Side-chain replacements in a nanobody against a Streptomyces subtilisin inhibitor domain

The target was the subtilisin inhibitor domain-containing protein of Streptomyces laurentii.

Target sequence: MTLFSSPRTALSRLLLPAAALLLTVPAAPAHASGNWVQATVTDATGGSTTARLTCSPPQGHPHAAEACKQLAAVQGQISAIPADTSVSCGAVYDPVTASASGVWDGHRITYKKTFSNACLMRASTRAVFALDA

Starting nanobody, numbered sequentially along the chain: DVQLVESGGGVVQPGGSLRLSCVASGYTSSIVSMGWYRQAPGKEREKVAHILRNGNTRYADSAKGRFTISRDESKNTVYLQMNSLRPEDTAAYYCRAVTTSGFTPYWGQGTLVTVSS

Predicted starting complex, target first:
Amino acid sequence: MTLFSSPRTALSRLLLPAAALLLTVPAAPAHASGNWVQATVTDATGGSTTARLTCSPPQGHPHAAEACKQLAAVQGQISAIPADTSVSCGAVYDPVTASASGVWDGHRITYKKTFSNACLMRASTRAVFALDA
Amino acid sequence: DVQLVESGGGVVQPGGSLRLSCVASGYTSSIVSMGWYRQAPGKEREKVAHILRNGNTRYADSAKGRFTISRDESKNTVYLQMNSLRPEDTAAYYCRAVTTSGFTPYWGQGTLVTVSS
């Protein structure tokens, strides 16, 4: 009784079939969940930065986890994010435009607002348009 | 920390009405949103209605036209007026709040609603 009780023979047979199955896992679309936001900040010179934020899991954004929490709290309604009143911004005029499109819980997101400077944008929108690391 | 206390659950007949209340206390930061979720036996917890700090409301399709969420800002209280109740509205109803402190959700203990004849 030595044929198929050998640990060496059994291990070799189990490894070959298992390895073949793992290698055939298709690249099924791990497409974005239903919750995503493409956020763009455009400066006064017309230069822009864009991030595509997904939330299951949070990725594609310098502050993905924080932005996803803030969006979830307002169900994707960016204009409903409470401003951070602890921030004091100067009166420097250096306008920036925050714009976004996406989907949140089946609702279309559309947002566009110009702020007098980046500090005011960050205070009003918190992490969502914090696109510079 | 936020403490949420629900009340107003009970047993009603089909077509009846109930008003749920949720009182929020113990927080030092601003409330971003408050709302109601429900969980029927054997089902996942689902959104019912939400109200944002700015007054914007959203309803699940199953609640539209029958349920109304409202807020009394002076009492930090959110209400769910439930009209035209149906047997499928039978569930535990949970209050949920999110504050600007970490944007972390807080949950109440739940209040039971039973709609049966």

All structures and outcomes here were computed, and none was tested experimentally.

The first variant carried Ser33Thr/Gly102Thr. In the starting design, which served as the reference, CDR1 residue Ser33 hydrogen-bonded to the backbone of target Ala73, and CDR3 residue Gly102 grazed target Lys69. The variant ranked worse. Both contacts survived, leaving the loss without an evident structural cause.

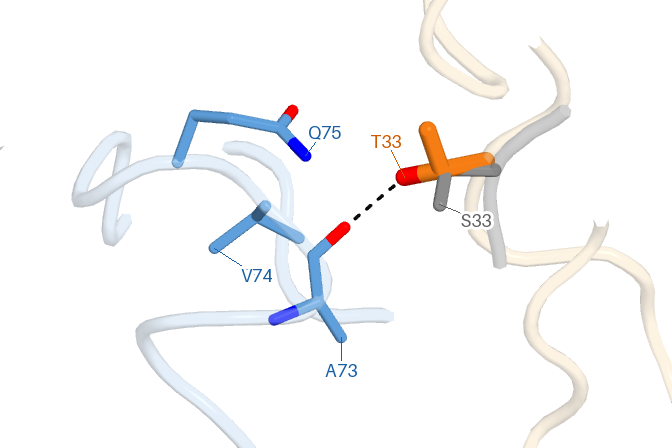
Ser33Thr near target Ala73, Val74 and Gln75, with the old side chain gray, the new one orange and target residues blue. Each close-up shows one of several predicted models, with close polar atoms joined by dashes; the text goes by what most predictions agree on, which may be fewer bonds.

Leu52Tyr/Arg58Ser altered CDR2, where Leu52 lay against target Val74 and Gln77. Arg58 hydrogen-bonded to the target's Gln75 backbone and leaned on its Gln77 and His107. A large predicted loss followed. No reliable pose emerged; tyrosine may have fitted the leucine site poorly, or serine may have been too short to reach the target.

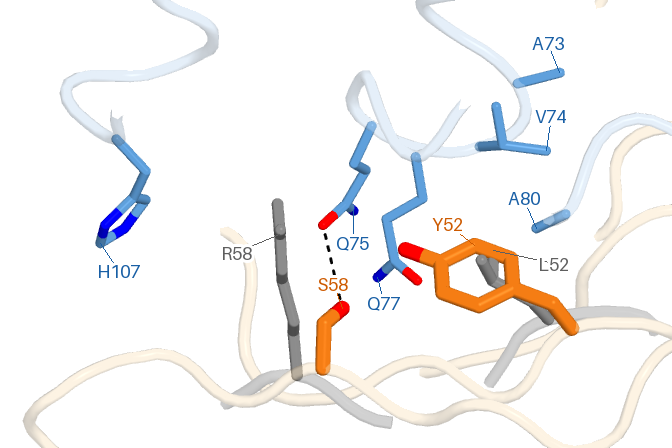
Leu52Tyr/Arg58Ser beside target Val74, Gln75, Gln77 and His107.

Leu52Arg/Gly102Lys put positive charges in place of the leucine on target Val74 and the glycine by target Lys69. It ranked far worse. The binding geometry was uncertain, but a charge against valine and a like charge near lysine were both plausible liabilities.

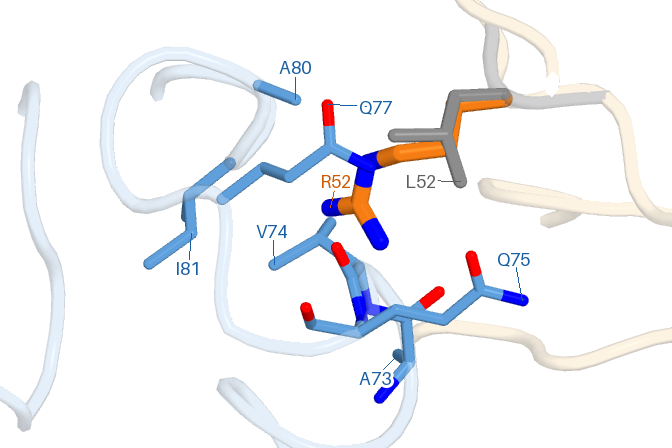
Leu52Arg overlaid on the reference pose, near target Val74 and Gln77.

Arg58Asp/Val98Leu reversed the charge beside target Gln75 and enlarged the CDR3 valine resting on target Ala73. The pair was computed to be strongly unfavorable. With no dependable pose, neither the acid nor possible crowding by leucine could be singled out.

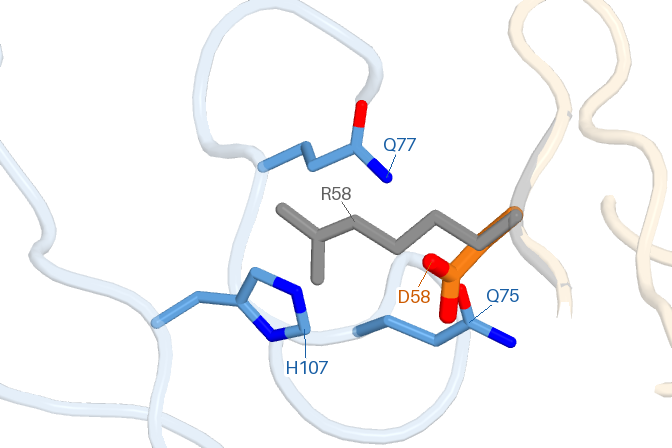
Arg58Asp overlaid on the reference pose, near target Gln75, Gln77 and His107.

His50Arg/Leu52Ile exchanged the CDR2 histidine lying against target Gln75 and the leucine on target Val74 and Gln77. The modelled interface deteriorated sharply. The nanobody could not be placed with confidence, perhaps because of the new charge or isoleucine's branching close to the backbone.

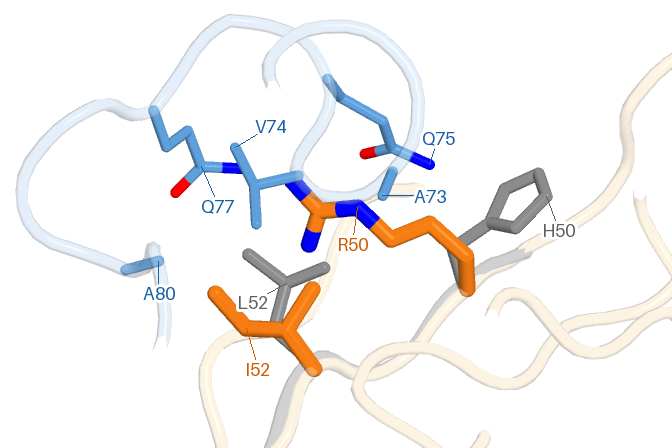
His50Arg/Leu52Ile overlaid on the reference pose, near target Val74, Gln75 and Gln77.

Leu52Ile/Thr100Phe combined the same replacement beside target Val74 with a change to CDR3 residue Thr100, which rested on target Pro82. This variant ranked far below the reference. Its pose was unresolved; although aromatic rings often pair well with proline, there may have been no room for one here.

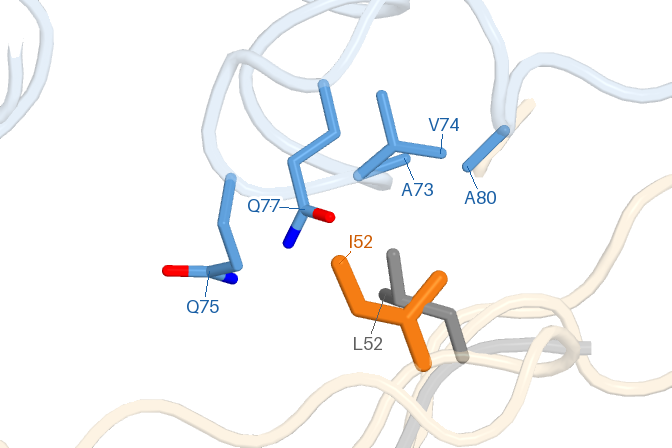
Leu52Ile beside target Val74, Gln75 and Gln77.

Ser33Asp/Leu52Ile again changed the leucine on target Val74, along with the serine bonded to target Ala73. The result was a predicted loss. Ile52 kept leucine's contacts and added target Gln75, whereas Asp33 lost the hydrogen bond and only brushed target Ala73 and Gln75. An acid left without a partner may have been costly.

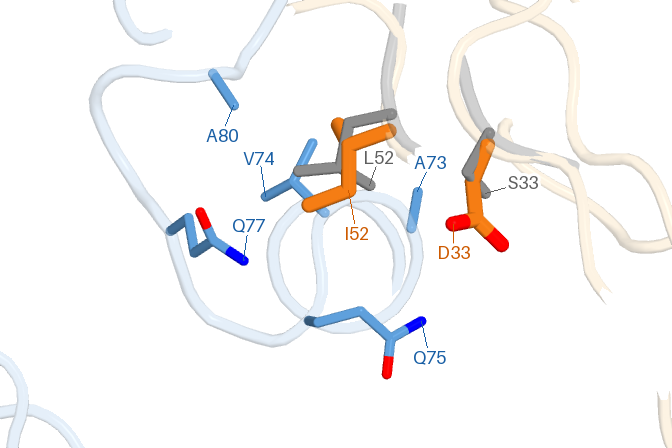
Ser33Asp/Leu52Ile near target Ala73, Val74, Gln75 and Gln77.

Asn54Leu/Gly102Arg involved two marginal contacts, those of CDR2 residue Asn54 with target Ala80 and of Gly102 with target Lys69. It was computed to be highly unfavorable. No trustworthy pose was found. Repulsion from the lysine was one possibility; another was that the loops needed asparagine or glycine, which both tolerate unusual backbone angles.

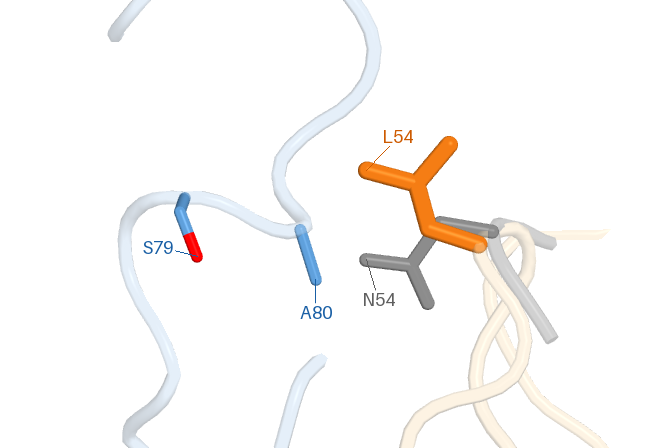
Asn54Leu beside target Ser79 and Ala80.

His50Ser/Gly102Ala removed the ring on target Gln75 and added a methyl group near target Lys69. The ranking was essentially unchanged, and the reference stayed. Ser50 hydrogen-bonded to target Gln75, possibly making up for the lost packing, while Ala102 remained peripheral.

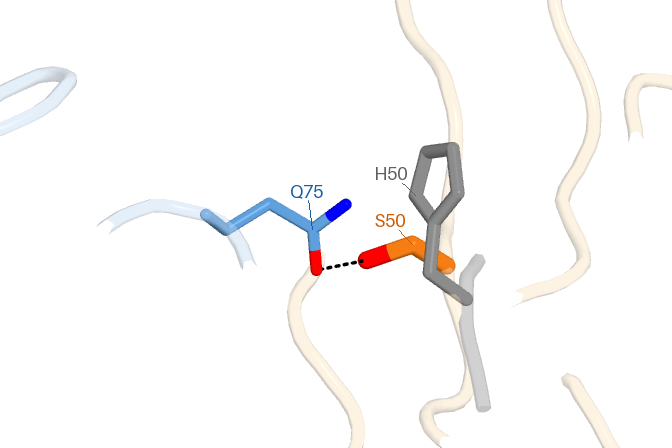
His50Ser beside target Gln75.

His50Leu/Thr100Ile substituted aliphatic side chains for the polar residues on target Gln75 and Pro82. A steep predicted loss resulted. Both new residues still packed against the same partners, so the contacts did not account for it.

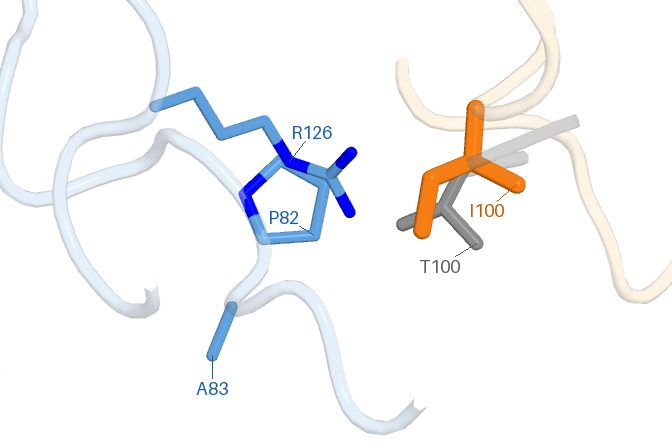
Thr100Ile near target Pro82, Ala83 and Arg126.

Asn54Leu/Phe103Arg replaced the asparagine near target Ala80 and the CDR3 phenylalanine that lay across target Lys69, Gln70, Ala73 and Arg126. The variant ranked much worse. It had no credible pose. Trading a broad ring for a positive charge between basic target residues probably contributed, although Asn54Leu had also accompanied an earlier loss.

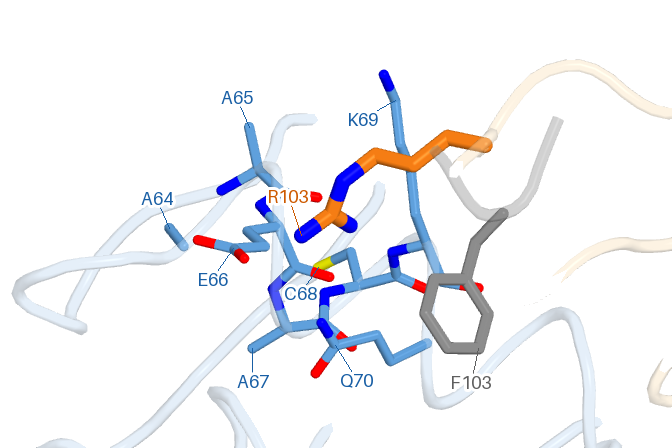
Phe103Arg overlaid on the reference pose, near target Glu66, Lys69 and Gln70.

Arg58Ile/Phe103Trp changed the arginine that contacted target Gln75, Gln77 and His107, together with the same phenylalanine spanning target Lys69 to Arg126. The modelled interface improved, and this variant became the reference. Ile58 packed against target Gln75 without arginine's hydrogen bond. Trp103 kept the phenylalanine's partners and reached target Pro82, which the binder's Thr100 no longer packed against. The larger ring may have covered this patch more fully, though the two replacements were not tested separately.

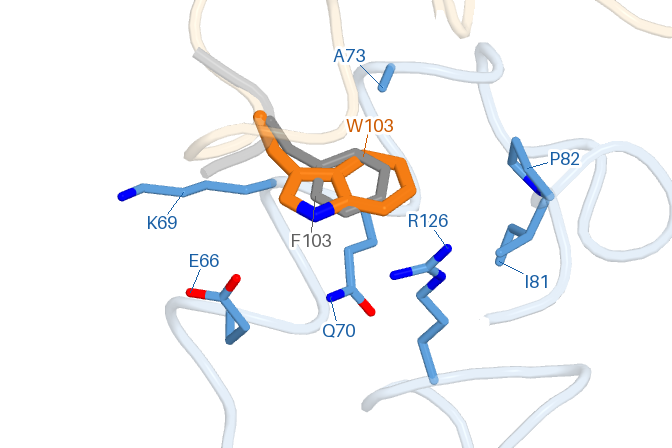
Phe103Trp among target Lys69, Gln70, Ala73, Pro82 and Arg126.

Val32Asn/Thr100Trp altered the CDR1 valine on target Ala73 and Pro82 and the threonine that now just skimmed target Arg126. The pair was computed to be very unfavorable. No pose was reliable. Asparagine may have suited that nonpolar surface poorly, and tryptophan may have crowded the interface.

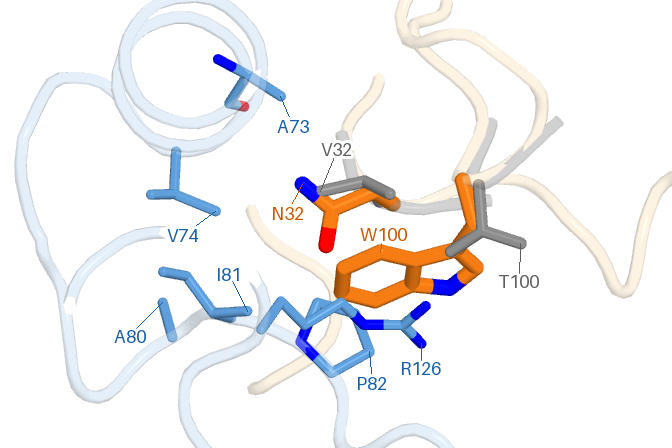
Val32Asn/Thr100Trp overlaid on the reference pose, near target Ala73, Pro82 and Arg126.

Arg53Ser/Gly102Ala shortened the CDR2 arginine resting on target Pro82 and again added a methyl group by target Lys69. It ranked level with the reference and was not adopted. Ser53 hydrogen-bonded to the backbone of target Ala80, apparently an even exchange for the packing, and Ala102 still only grazed the lysine.

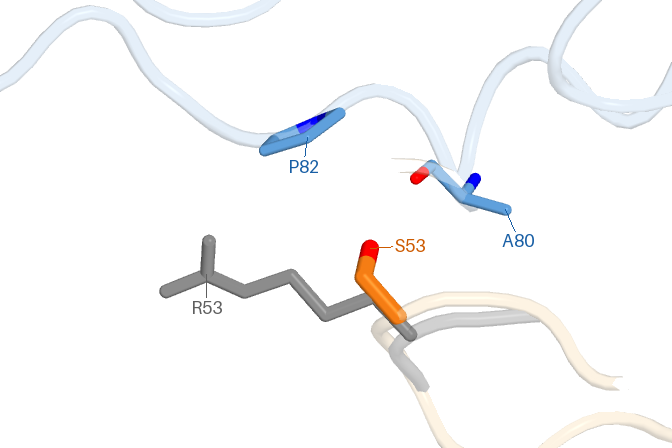
Arg53Ser beside target Ala80 and Pro82.

Leu52Asn/Asn56Thr changed the leucine, by then in contact with target Val74, Gln77 and Ala80, and the CDR2 asparagine hydrogen-bonded to target Gln77. The predicted loss was severe. The pose was undetermined, but the pair could have removed nonpolar packing and a hydrogen bond at once.

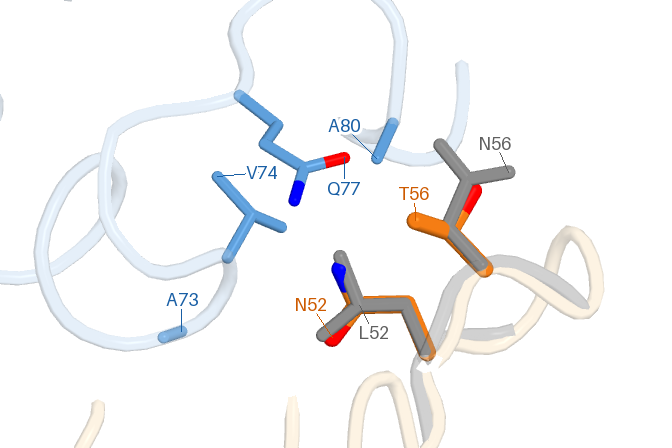
Leu52Asn/Asn56Thr overlaid on the reference pose, near target Val74, Gln77 and Ala80.

Ser33Met/His50Trp replaced the serine bonded to the target's Ala73 backbone and the histidine that now both packed against and hydrogen-bonded to target Gln75. It ranked better and became the reference. Met33 made only slight contact with target Ala73, while Trp50 lay against target Gln75. Elsewhere, the binder's Thr100 settled onto target Arg126 and its Leu52 drew away from target Gln77. A broader ring on the glutamine may have outweighed the lost hydrogen bonds, but neither replacement could be credited alone.

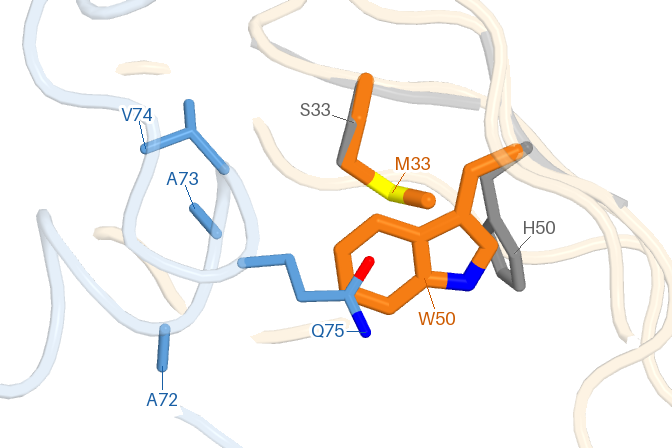
Ser33Met/His50Trp near target Ala73, Val74 and Gln75, with the two binders superimposed.

Ile58Lys/Gly102Asp introduced charges at the isoleucine on target Gln75 and the glycine near target Lys69. The modelled interface deteriorated markedly. Lys58 scarcely reached the glutamine, and Asp102 formed no salt bridge with the target's lysine. Packing appeared to have been lost with nothing gained in return.

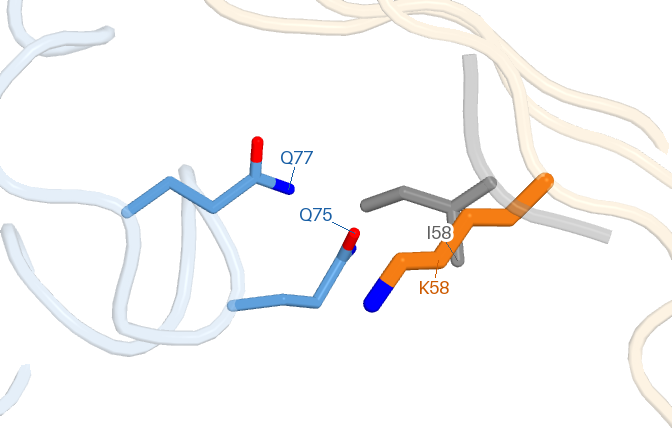
Ile58Lys near target Gln75 and Gln77.

The best design overall carried Ser33Met/His50Trp/Arg58Ile/Phe103Trp. It ranked far above the starting nanobody, and its interface was predicted with confidence.

Its sequence was: DVQLVESGGGVVQPGGSLRLSCVASGYTSSIVMMGWYRQAPGKEREKVAWILRNGNTIYADSAKGRFTISRDESKNTVYLQMNSLRPEDTAAYYCRAVTTSGWTPYWGQGTLVTVSS

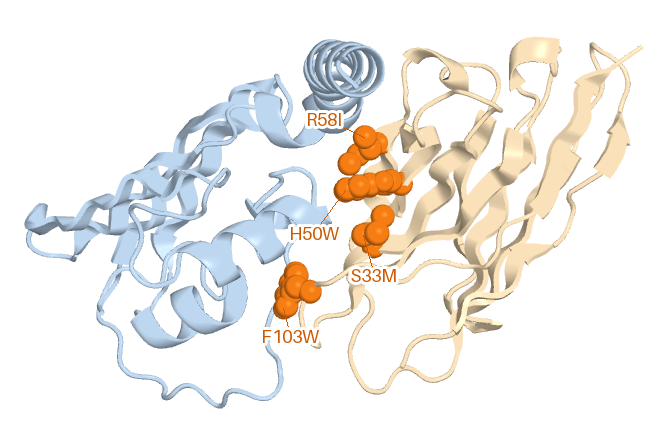
The whole complex, with the target pale blue, the binder pale orange and the side chains that differ from the start as orange spheres.

The predictions favored a binder that covered the target's helical residues Gln70, Ala73 and Val74 and its loop residues Gln75, Pro82 and Arg126 with aromatic and aliphatic side chains. On the binder, this meant Trp103 across target Gln70, Ala73 and Arg126, Trp50 and Ile58 against target Gln75, and Leu52 on target Val74. Compact Val32, Val98 and Thr100 met target Pro82, Ala73 and Arg126, respectively. The binder's Asn56 supplied a hydrogen bond to target Gln77, and its Asn54 rested on target Ala80. Position 53 accepted arginine or serine, and the hydrogen bond from position 33 appeared dispensable.

The predictions disfavored variants that replaced the binder's Leu52 or Asn54, enlarged its Thr100, put anything bigger than alanine at position 102, or added charges at the interface, even a charge opposite to that of a nearby target residue. Because every replacement was made as one of a pair, these preferences remained inferences about individual positions.